Researcher: The target is a bacterial type I restriction enzyme R protein N-terminal domain-containing protein.

Target sequence: MNNDINPPETISDFITGRPLPNEGAEANRQAVERYLVGEKAFQPADIDVNYPIAVMLGTEIYRSRIDLIVHVSGRIVMAIKCAAGSLESRQREIVAGARLLTSYQVPLSVVSDGRTAVVYDTVSGKKIGTGMDAIPGRKAAVQLARNTEFVPYPADRHERESIIFKSYDAMNVNITRKEAG

Starting nanobody: EVQLVESGGGLVQPGGSLRLSCAASGFNFDASQMSWVRQAPGKGLEWVAVIIGAGNPTDYVDSVKGRFTISRDNAKKSLYLQMNSLRAEDTAVYYCARIRGWDPDSDTYEFDVRGQGTLVTVSS

Co-folded model of the target and the binder:
Amino acid sequence: MNNDINPPETISDFITGRPLPNEGAEANRQAVERYLVGEKAFQPADIDVNYPIAVMLGTEIYRSRIDLIVHVSGRIVMAIKCAAGSLESRQREIVAGARLLTSYQVPLSVVSDGRTAVVYDTVSGKKIGTGMDAIPGRKAAVQLARNTEFVPYPADRHERESIIFKSYDAMNVNITRKEAG
Amino acid sequence: EVQLVESGGGLVQPGGSLRLSCAASGFNFDASQMSWVRQAPGKGLEWVAVIIGAGNPTDYVDSVKGRFTISRDNAKKSLYLQMNSLRAEDTAVYYCARIRGWDPDSDTYEFDVRGQGTLVTVSS
């Protein structure tokens, strides 16, 4: 079957059912969503799409979204950037996001285009795996949630990390292809 | 058995103050982004203030900036709204809510849990 015959202008998000443009980074996020559910045994309810994040820059708030978060056993265990370009250039953004997202550092920071991935340990910032198979499946994620000491990012480093997050996040918006409806 | 229970509403004169409280149970409150939302008589639901799990940053709808303060105590699993300089237009049922998502184009939040609400009436 030819899947590219007159592709629709919009598609439904695999997790949320909401309409979205059929292009660019949105298509990559759909591939990652399908992979998490179909190949890694996560349930749709384990995954939040376009999850809100807010950081402080001096007296100003910067609001944005993390493409995907994965939660199991009452803990967010992965924050995922769904990229359209170079994956490793997104490391600093997703690691900063995962450090600042909530009351504790989310242990895994992932960048993926749906075809491959890079997985980082959020606390250290170090790469710990490459390839879609490096993303843990649900059983491994539950064990991670059980075995991780979830600690906050140090308060005296928050402003520097917030600047890093905003700097990369704002550039990503400009890189992403945009279409009028 | 996720529960959010609001309290602290009542009748107050314009210019007065109230402090709303919300007791949370049955979920990981510490990781959750939370909001106070309100529904004025005959109107739709409006988000008022938001707070992330760490307790800051916070954000407010323009009409309450400088007058309302959202805060949380993660040890007590509690969310608060300090409302100062109250106006008749603040009259509403106020709900504690857990945030699931945010759409920047419409500036709307998606909530997957909210409490029963507490009535605030601002009247002479």

Modeller: Every structure and binding effect discussed here is a computational prediction, not a measurement.

Researcher: Numbering each chain sequentially, what happens with the binder swaps D30E in CDR1 and G101A in CDR3?

Modeller: Computed binding stays about level, so neither is kept. E30 retains the backbone hydrogen bond to target S103, adds another to T102 and reaches R75 for a salt bridge. A101, like the glycine, only grazes target N50 and P52. The added contacts bring no net benefit in this pairing.

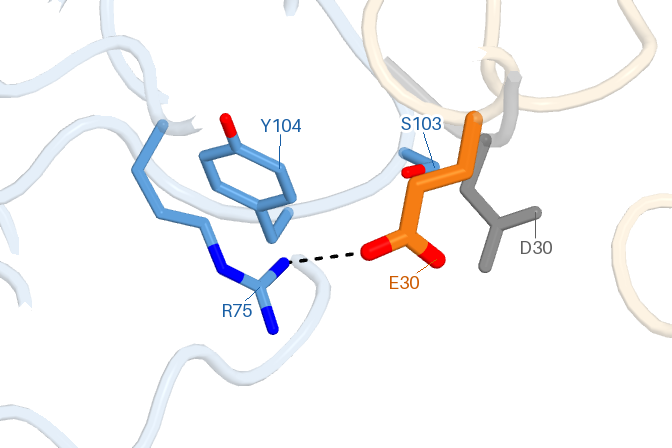
D30E beside target R75, S103 and Y104, with the old side chain gray, the new one orange and target residues blue. Throughout, dashed lines are the polar contacts of just the one model drawn; the text follows the consensus of the predictions, so the two can differ.

Researcher: What about D30Y?

Modeller: Predicted affinity hardly moves, and D30 stays. Tyrosine keeps the backbone hydrogen bond to target S103 and rests against that residue, while binder Q33 gains a hydrogen bond to the backbone of target L101. Position 30 may tolerate different side chains because it works mainly through its backbone.

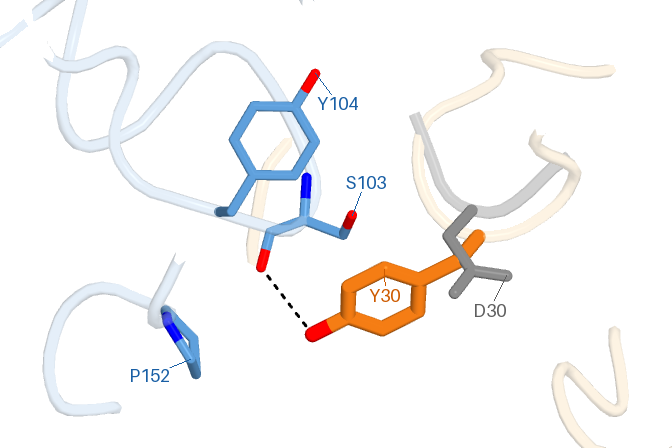
D30Y with target S103, Y104 and P152.

Researcher: And W102R, in CDR3?

Modeller: Computed binding goes down sharply, so tryptophan stays. Its ring lies against target P52, R63 and S64, whereas the arginine variant cannot be placed reliably. Losing a broad aromatic surface and bringing a positive charge near target R63 could both contribute.

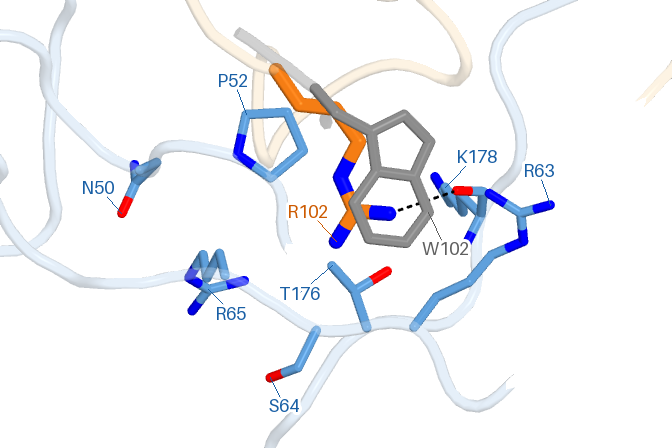
W102R among target N50, P52, R63, S64 and R65.

Researcher: What does G53A do in CDR2?

Modeller: The predicted effect is strongly negative, and the swap is dropped. Glycine only brushes target T102 and S103, and the variant has no dependable bound arrangement, so contacts offer little explanation. Perhaps a methyl group does not fit, or the loop needs a backbone shape that favors glycine.

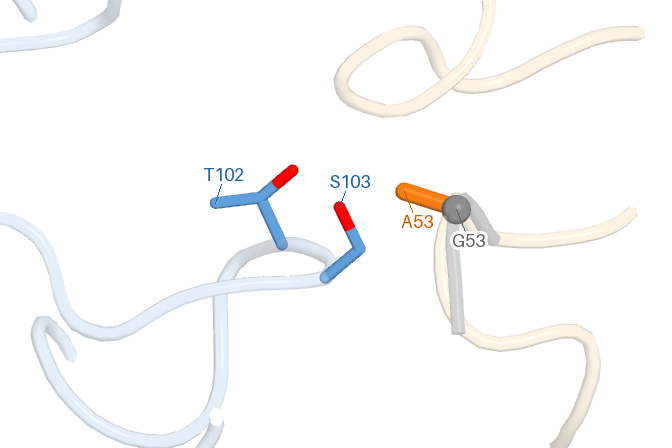
G53A near target T102 and S103.

Researcher: How does Q33R in CDR1 fare?

Modeller: Predicted affinity falls steeply, so Q33 remains. Glutamine sits against target P52 and hydrogen-bonds to its backbone. With arginine, the binder's placement becomes uncertain; a longer, charged side chain may be hard to accommodate against this strand.

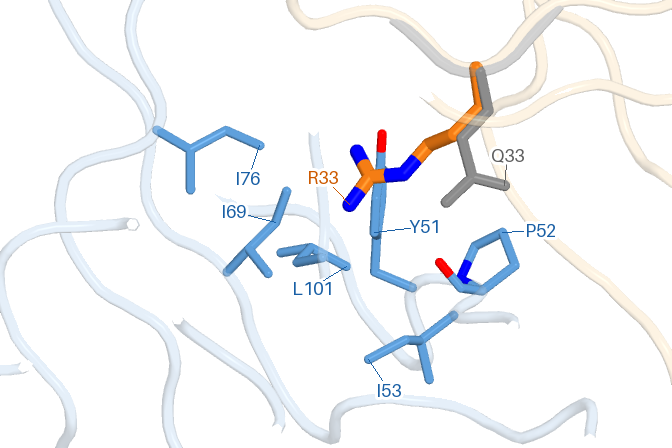
Q33R laid onto the earlier design's pose, with target Y51, P52, I53 and L101.

Researcher: What about P57A in CDR2?

Modeller: The modelled interaction gets stronger, and this variant becomes the working design. Proline touches target A54, V55, M56 and I61, while alanine keeps only M56 and I61. However, binder I52 now meets target A54, and binder A54 settles against target L100 with a hydrogen bond between their backbones. Removing the rigid ring plausibly lets neighboring residues fit better.

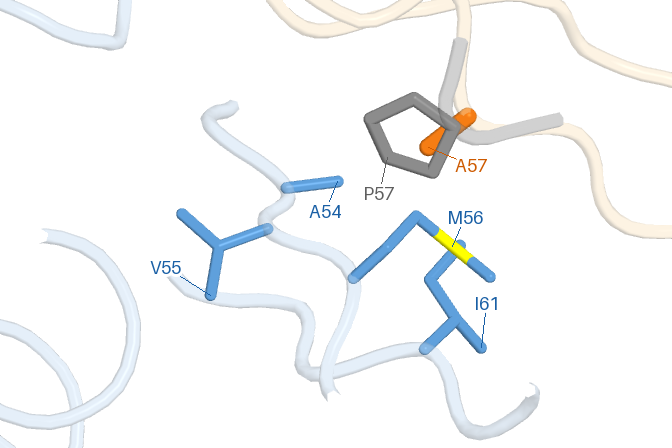
P57A with target A54, V55, M56 and I61.

Researcher: And A31H in CDR1?

Modeller: Computed binding goes down, so alanine stays. Both residues contact target Y104, but histidine trades the backbone hydrogen bond to T102 for a hydrogen bond to S103. Binder Q33 gains a hydrogen bond to target Y51, while binder A54 loses its bond to target L100. The larger ring may shift how the loops sit.

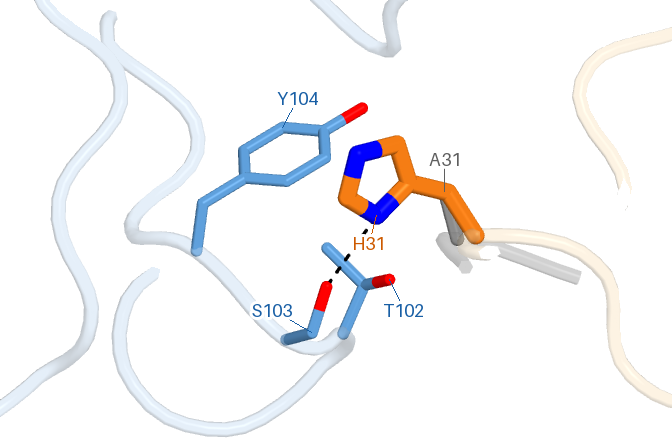
A31H beside target T102, S103 and Y104.

Researcher: What comes of D59Y in CDR2?

Modeller: The modelled interaction gets weaker, and D59 is retained. Aspartate touches target I61 and forms a salt bridge with R63. Tyrosine lies against both but cannot pair charges, and binder A57 loses contact with target M56. Aromatic packing seems a poor substitute for the salt bridge here.

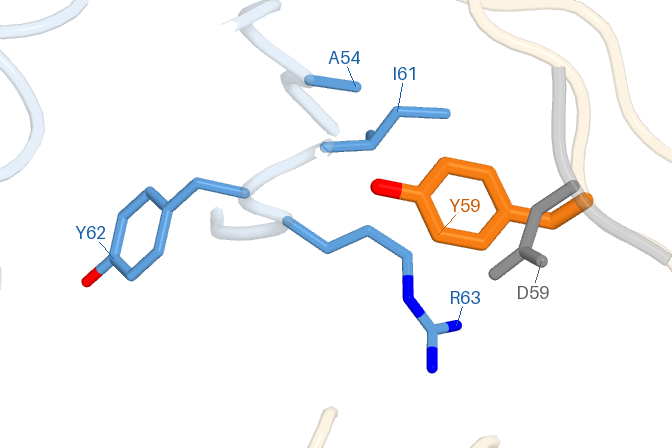
D59Y with target A54, I61, Y62 and R63.

Researcher: How about P104Y in CDR3?

Modeller: Predicted affinity falls a long way, so proline stays. It rests against target R65, while the tyrosine variant has no trustworthy placement. Proline may hold the loop in a useful shape, or tyrosine may simply be too large.

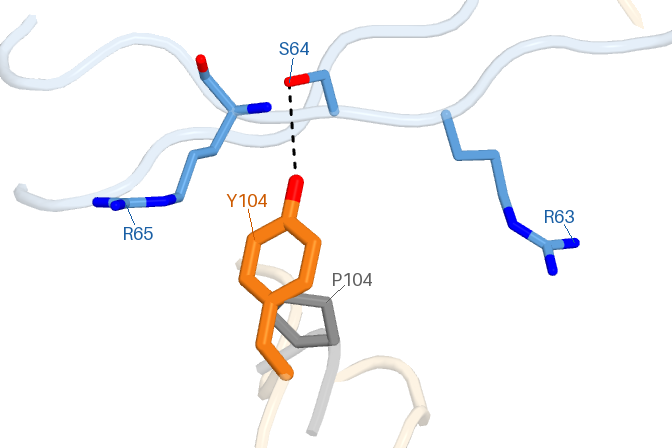
P104Y near target R63, S64 and R65.

Researcher: What happens with A57R in CDR2 together with R100W in CDR3?

Modeller: Their predicted effect is strongly negative, and neither is carried forward. A57 touches target M56 and I61. R100 lies against target D48, forms a salt bridge with it and hydrogen-bonds to the backbone of target I47. The variant cannot be positioned with confidence. Crowding at 57 and lost charge pairing at 100 are both plausible, but their effects cannot be separated.

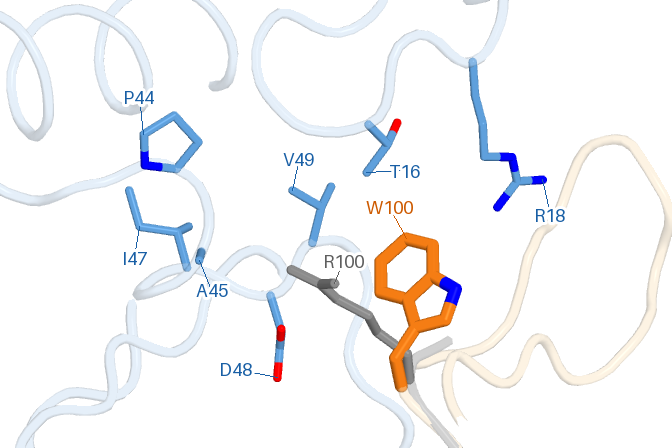
R100W laid onto the earlier design's pose, with target R18, I47, D48 and V49.

Researcher: And D107W in CDR3?

Modeller: Computed binding goes down by a large margin, so D107 remains. Aspartate forms a salt bridge with target R63, whereas tryptophan finds no lasting contact. Binder D59 picks up some packing against R63, evidently without compensating. As at 59, this suggests that the arginine favors acidic partners.

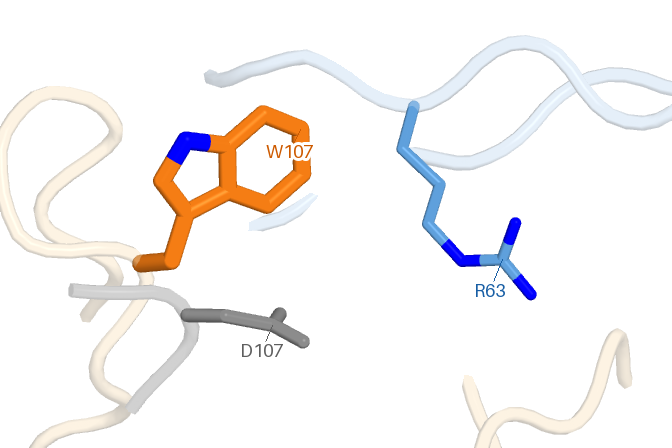
D107W with target R63.

Researcher: What does N28P do in CDR1?

Modeller: Predicted affinity rises, and the swap joins the working design. Asparagine hydrogen-bonds to the backbone of target G74, while proline nestles against that glycine. Binder D30 gains a salt bridge with target R75, binder N56 a hydrogen bond to target H158, and binder A57 contact with target A54. Meanwhile, binder I52 loses contact with target A54, and binder A54 with target L100. Proline may steady CDR1, but with so much shifting, no single contact explains the gain.

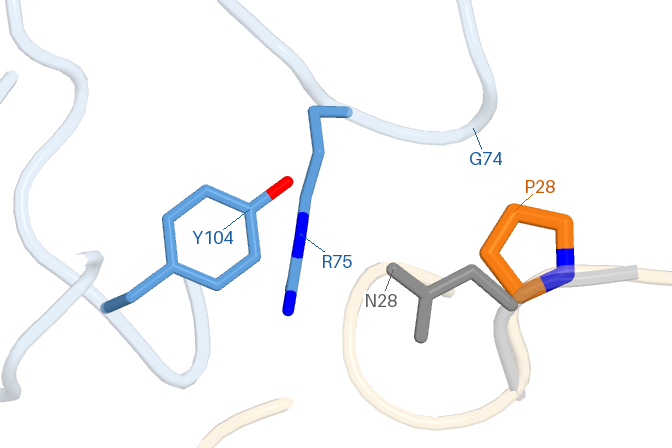
N28P beside target G74, R75 and Y104.

Researcher: How does A31H behave with P28 in place?

Modeller: Again the modelled interaction gets weaker, and A31 stays. Histidine keeps alanine's contacts with target T102 and Y104, adds hydrogen bonds to Y51, G74 and Y104, and presses against I76 and T102. Binder A54 also meets target S103. These extra contacts do not explain the loss, though burying a larger polar ring may carry a cost in both settings.

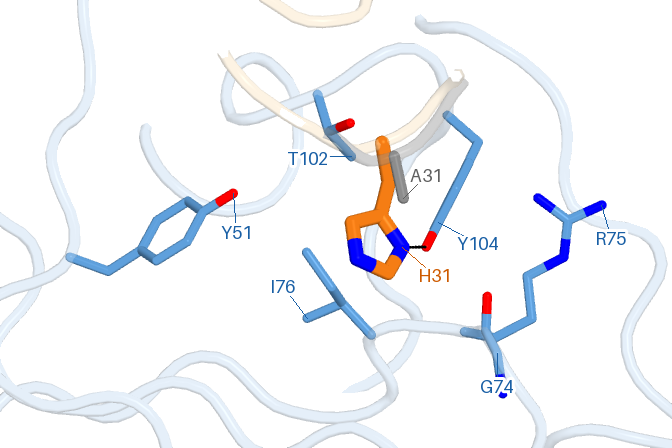
A31H among target Y51, G74, I76, T102 and Y104.

Researcher: What about G101S and W102Y together in CDR3?

Modeller: Computed binding goes up, and both enter the working design. Glycine only skims target P52, while serine rests against N50. Tyrosine preserves tryptophan's packing with target P52, R63 and S64, gives up R65, and adds a hydrogen bond to R63 and a backbone-to-backbone one with N50. Elsewhere, binder A31 gains a backbone hydrogen bond to target Y51, framework W47 meets target R63, and binder I52 regains target A54. A smaller aromatic ring may let the loop sit closer, though neither swap can be credited alone.

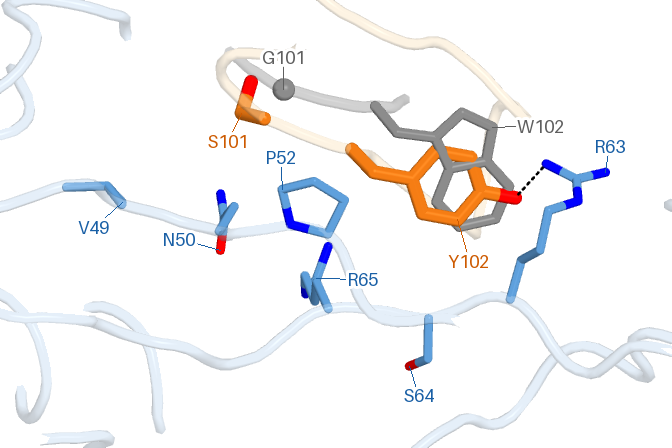
G101S and W102Y with target N50, P52, R63, S64 and R65.

Researcher: And G55E in CDR2?

Modeller: The predicted effect is positive, so E55 is kept. Glycine has no persistent contact, but glutamate lies along target M56 and H158 and hydrogen-bonds to S162 and the M56 backbone. Binder Q33 gains packing with target Y51 and a hydrogen bond to the L101 backbone, and binder I52 reaches target P52. Binder D30 loses its bonds to target R75 and T102, as does binder N56 with target H158. Engaging a previously idle position probably outweighs those losses.

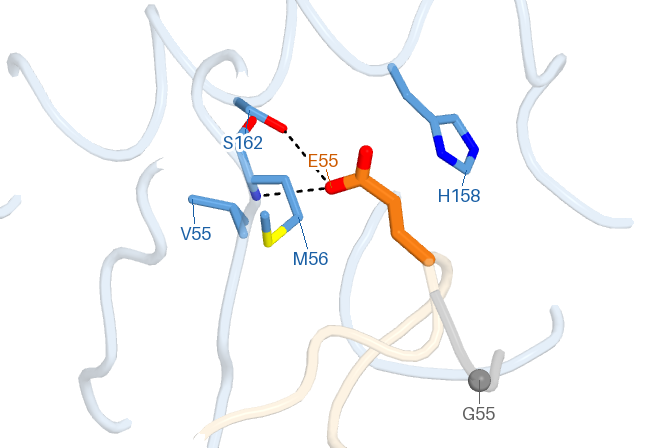
G55E with target V55, M56, H158 and S162, the old binder laid onto the new pose.

Researcher: How does Q33M in CDR1 fare?

Modeller: The modelled interaction gets much weaker, and glutamine stays. Methionine still contacts target Y51 and P52 but lacks the hydrogen bond to the L101 backbone. Binder E55 also loses its bond to the backbone of target M56, although binder E110 gains packing with target R18. Together with Q33R, this suggests a need for a neutral side chain that hydrogen-bonds at glutamine's reach.

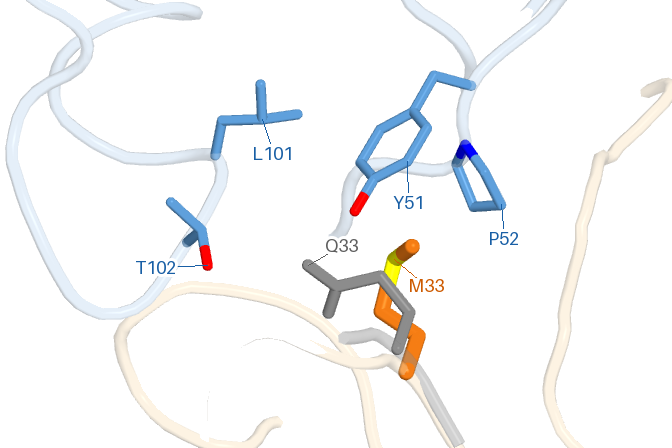
Q33M beside target Y51, P52, L101 and T102.

Researcher: What about D105G in CDR3?

Modeller: Predicted affinity is essentially unchanged, and the working design keeps D105. Aspartate only grazes target I175, T176 and R177, and glycine makes no consistent contact, so there seems little to lose here.

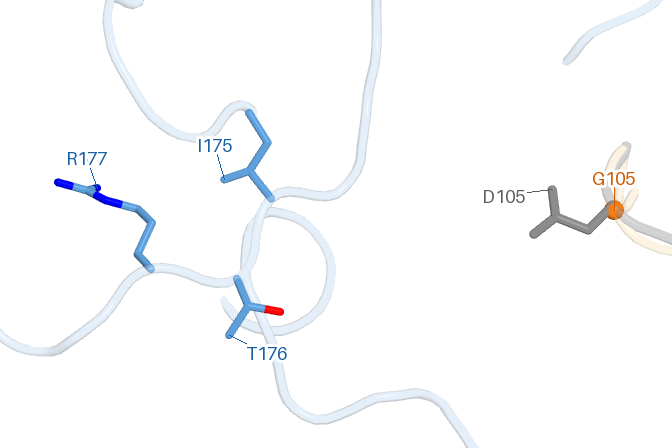
D105G near target I175, T176 and R177.

Researcher: Which design comes out best overall?

Modeller: The one carrying N28P, G55E, P57A, G101S and W102Y. Its computed binding is far stronger than that of the starting nanobody, and its interface is predicted with confidence.

Final sequence: EVQLVESGGGLVQPGGSLRLSCAASGFPFDASQMSWVRQAPGKGLEWVAVIIGAENATDYVDSVKGRFTISRDNAKKSLYLQMNSLRAEDTAVYYCARIRSYDPDSDTYEFDVRGQGTLVTVSS

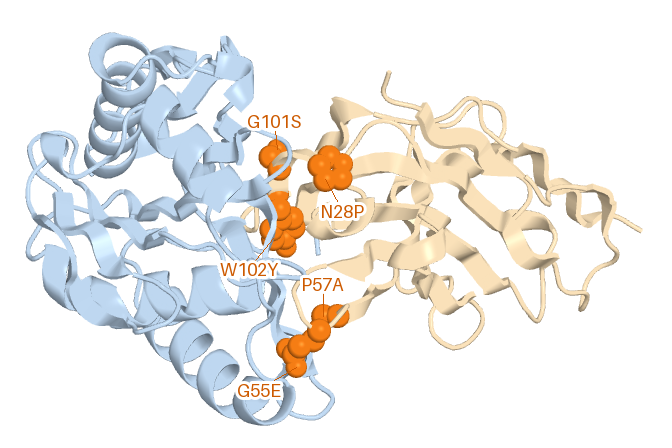
The whole final complex, with the target pale blue, the binder pale orange and side chains that differ from the start as orange spheres.

Researcher: What does this target want from a binder?

Modeller: The predictions favor acidic and aromatic partners around target R63: binder D59 and D107 for salt bridges, Y102 and Y109 for hydrogen bonds, and W47 for packing. They favor an aromatic ring at binder 102 over target P52, best as tyrosine paired with S101, and proline at 104 against target R65, which also pairs with binder D103.

In CDR1, they favor proline at 28 against target G74, a small residue at 31 beside target Y104, and glutamine at 33 to bond with the target backbone. In CDR2, they favor glycine at 53, glutamate at 55 reaching target M56, H158 and S162, and alanine at 57 against target M56 and I61. Binder positions 30 and 105 appear more forgiving.

The predictions argue against replacing the acids around target R63 with aromatics, adding bulk at binder 31, 53 or 104, putting arginine at 33 or 102, or removing the amide at 33. Extra contacts alone are a poor guide, since predicted affinity can fall even as a side chain touches more of the target.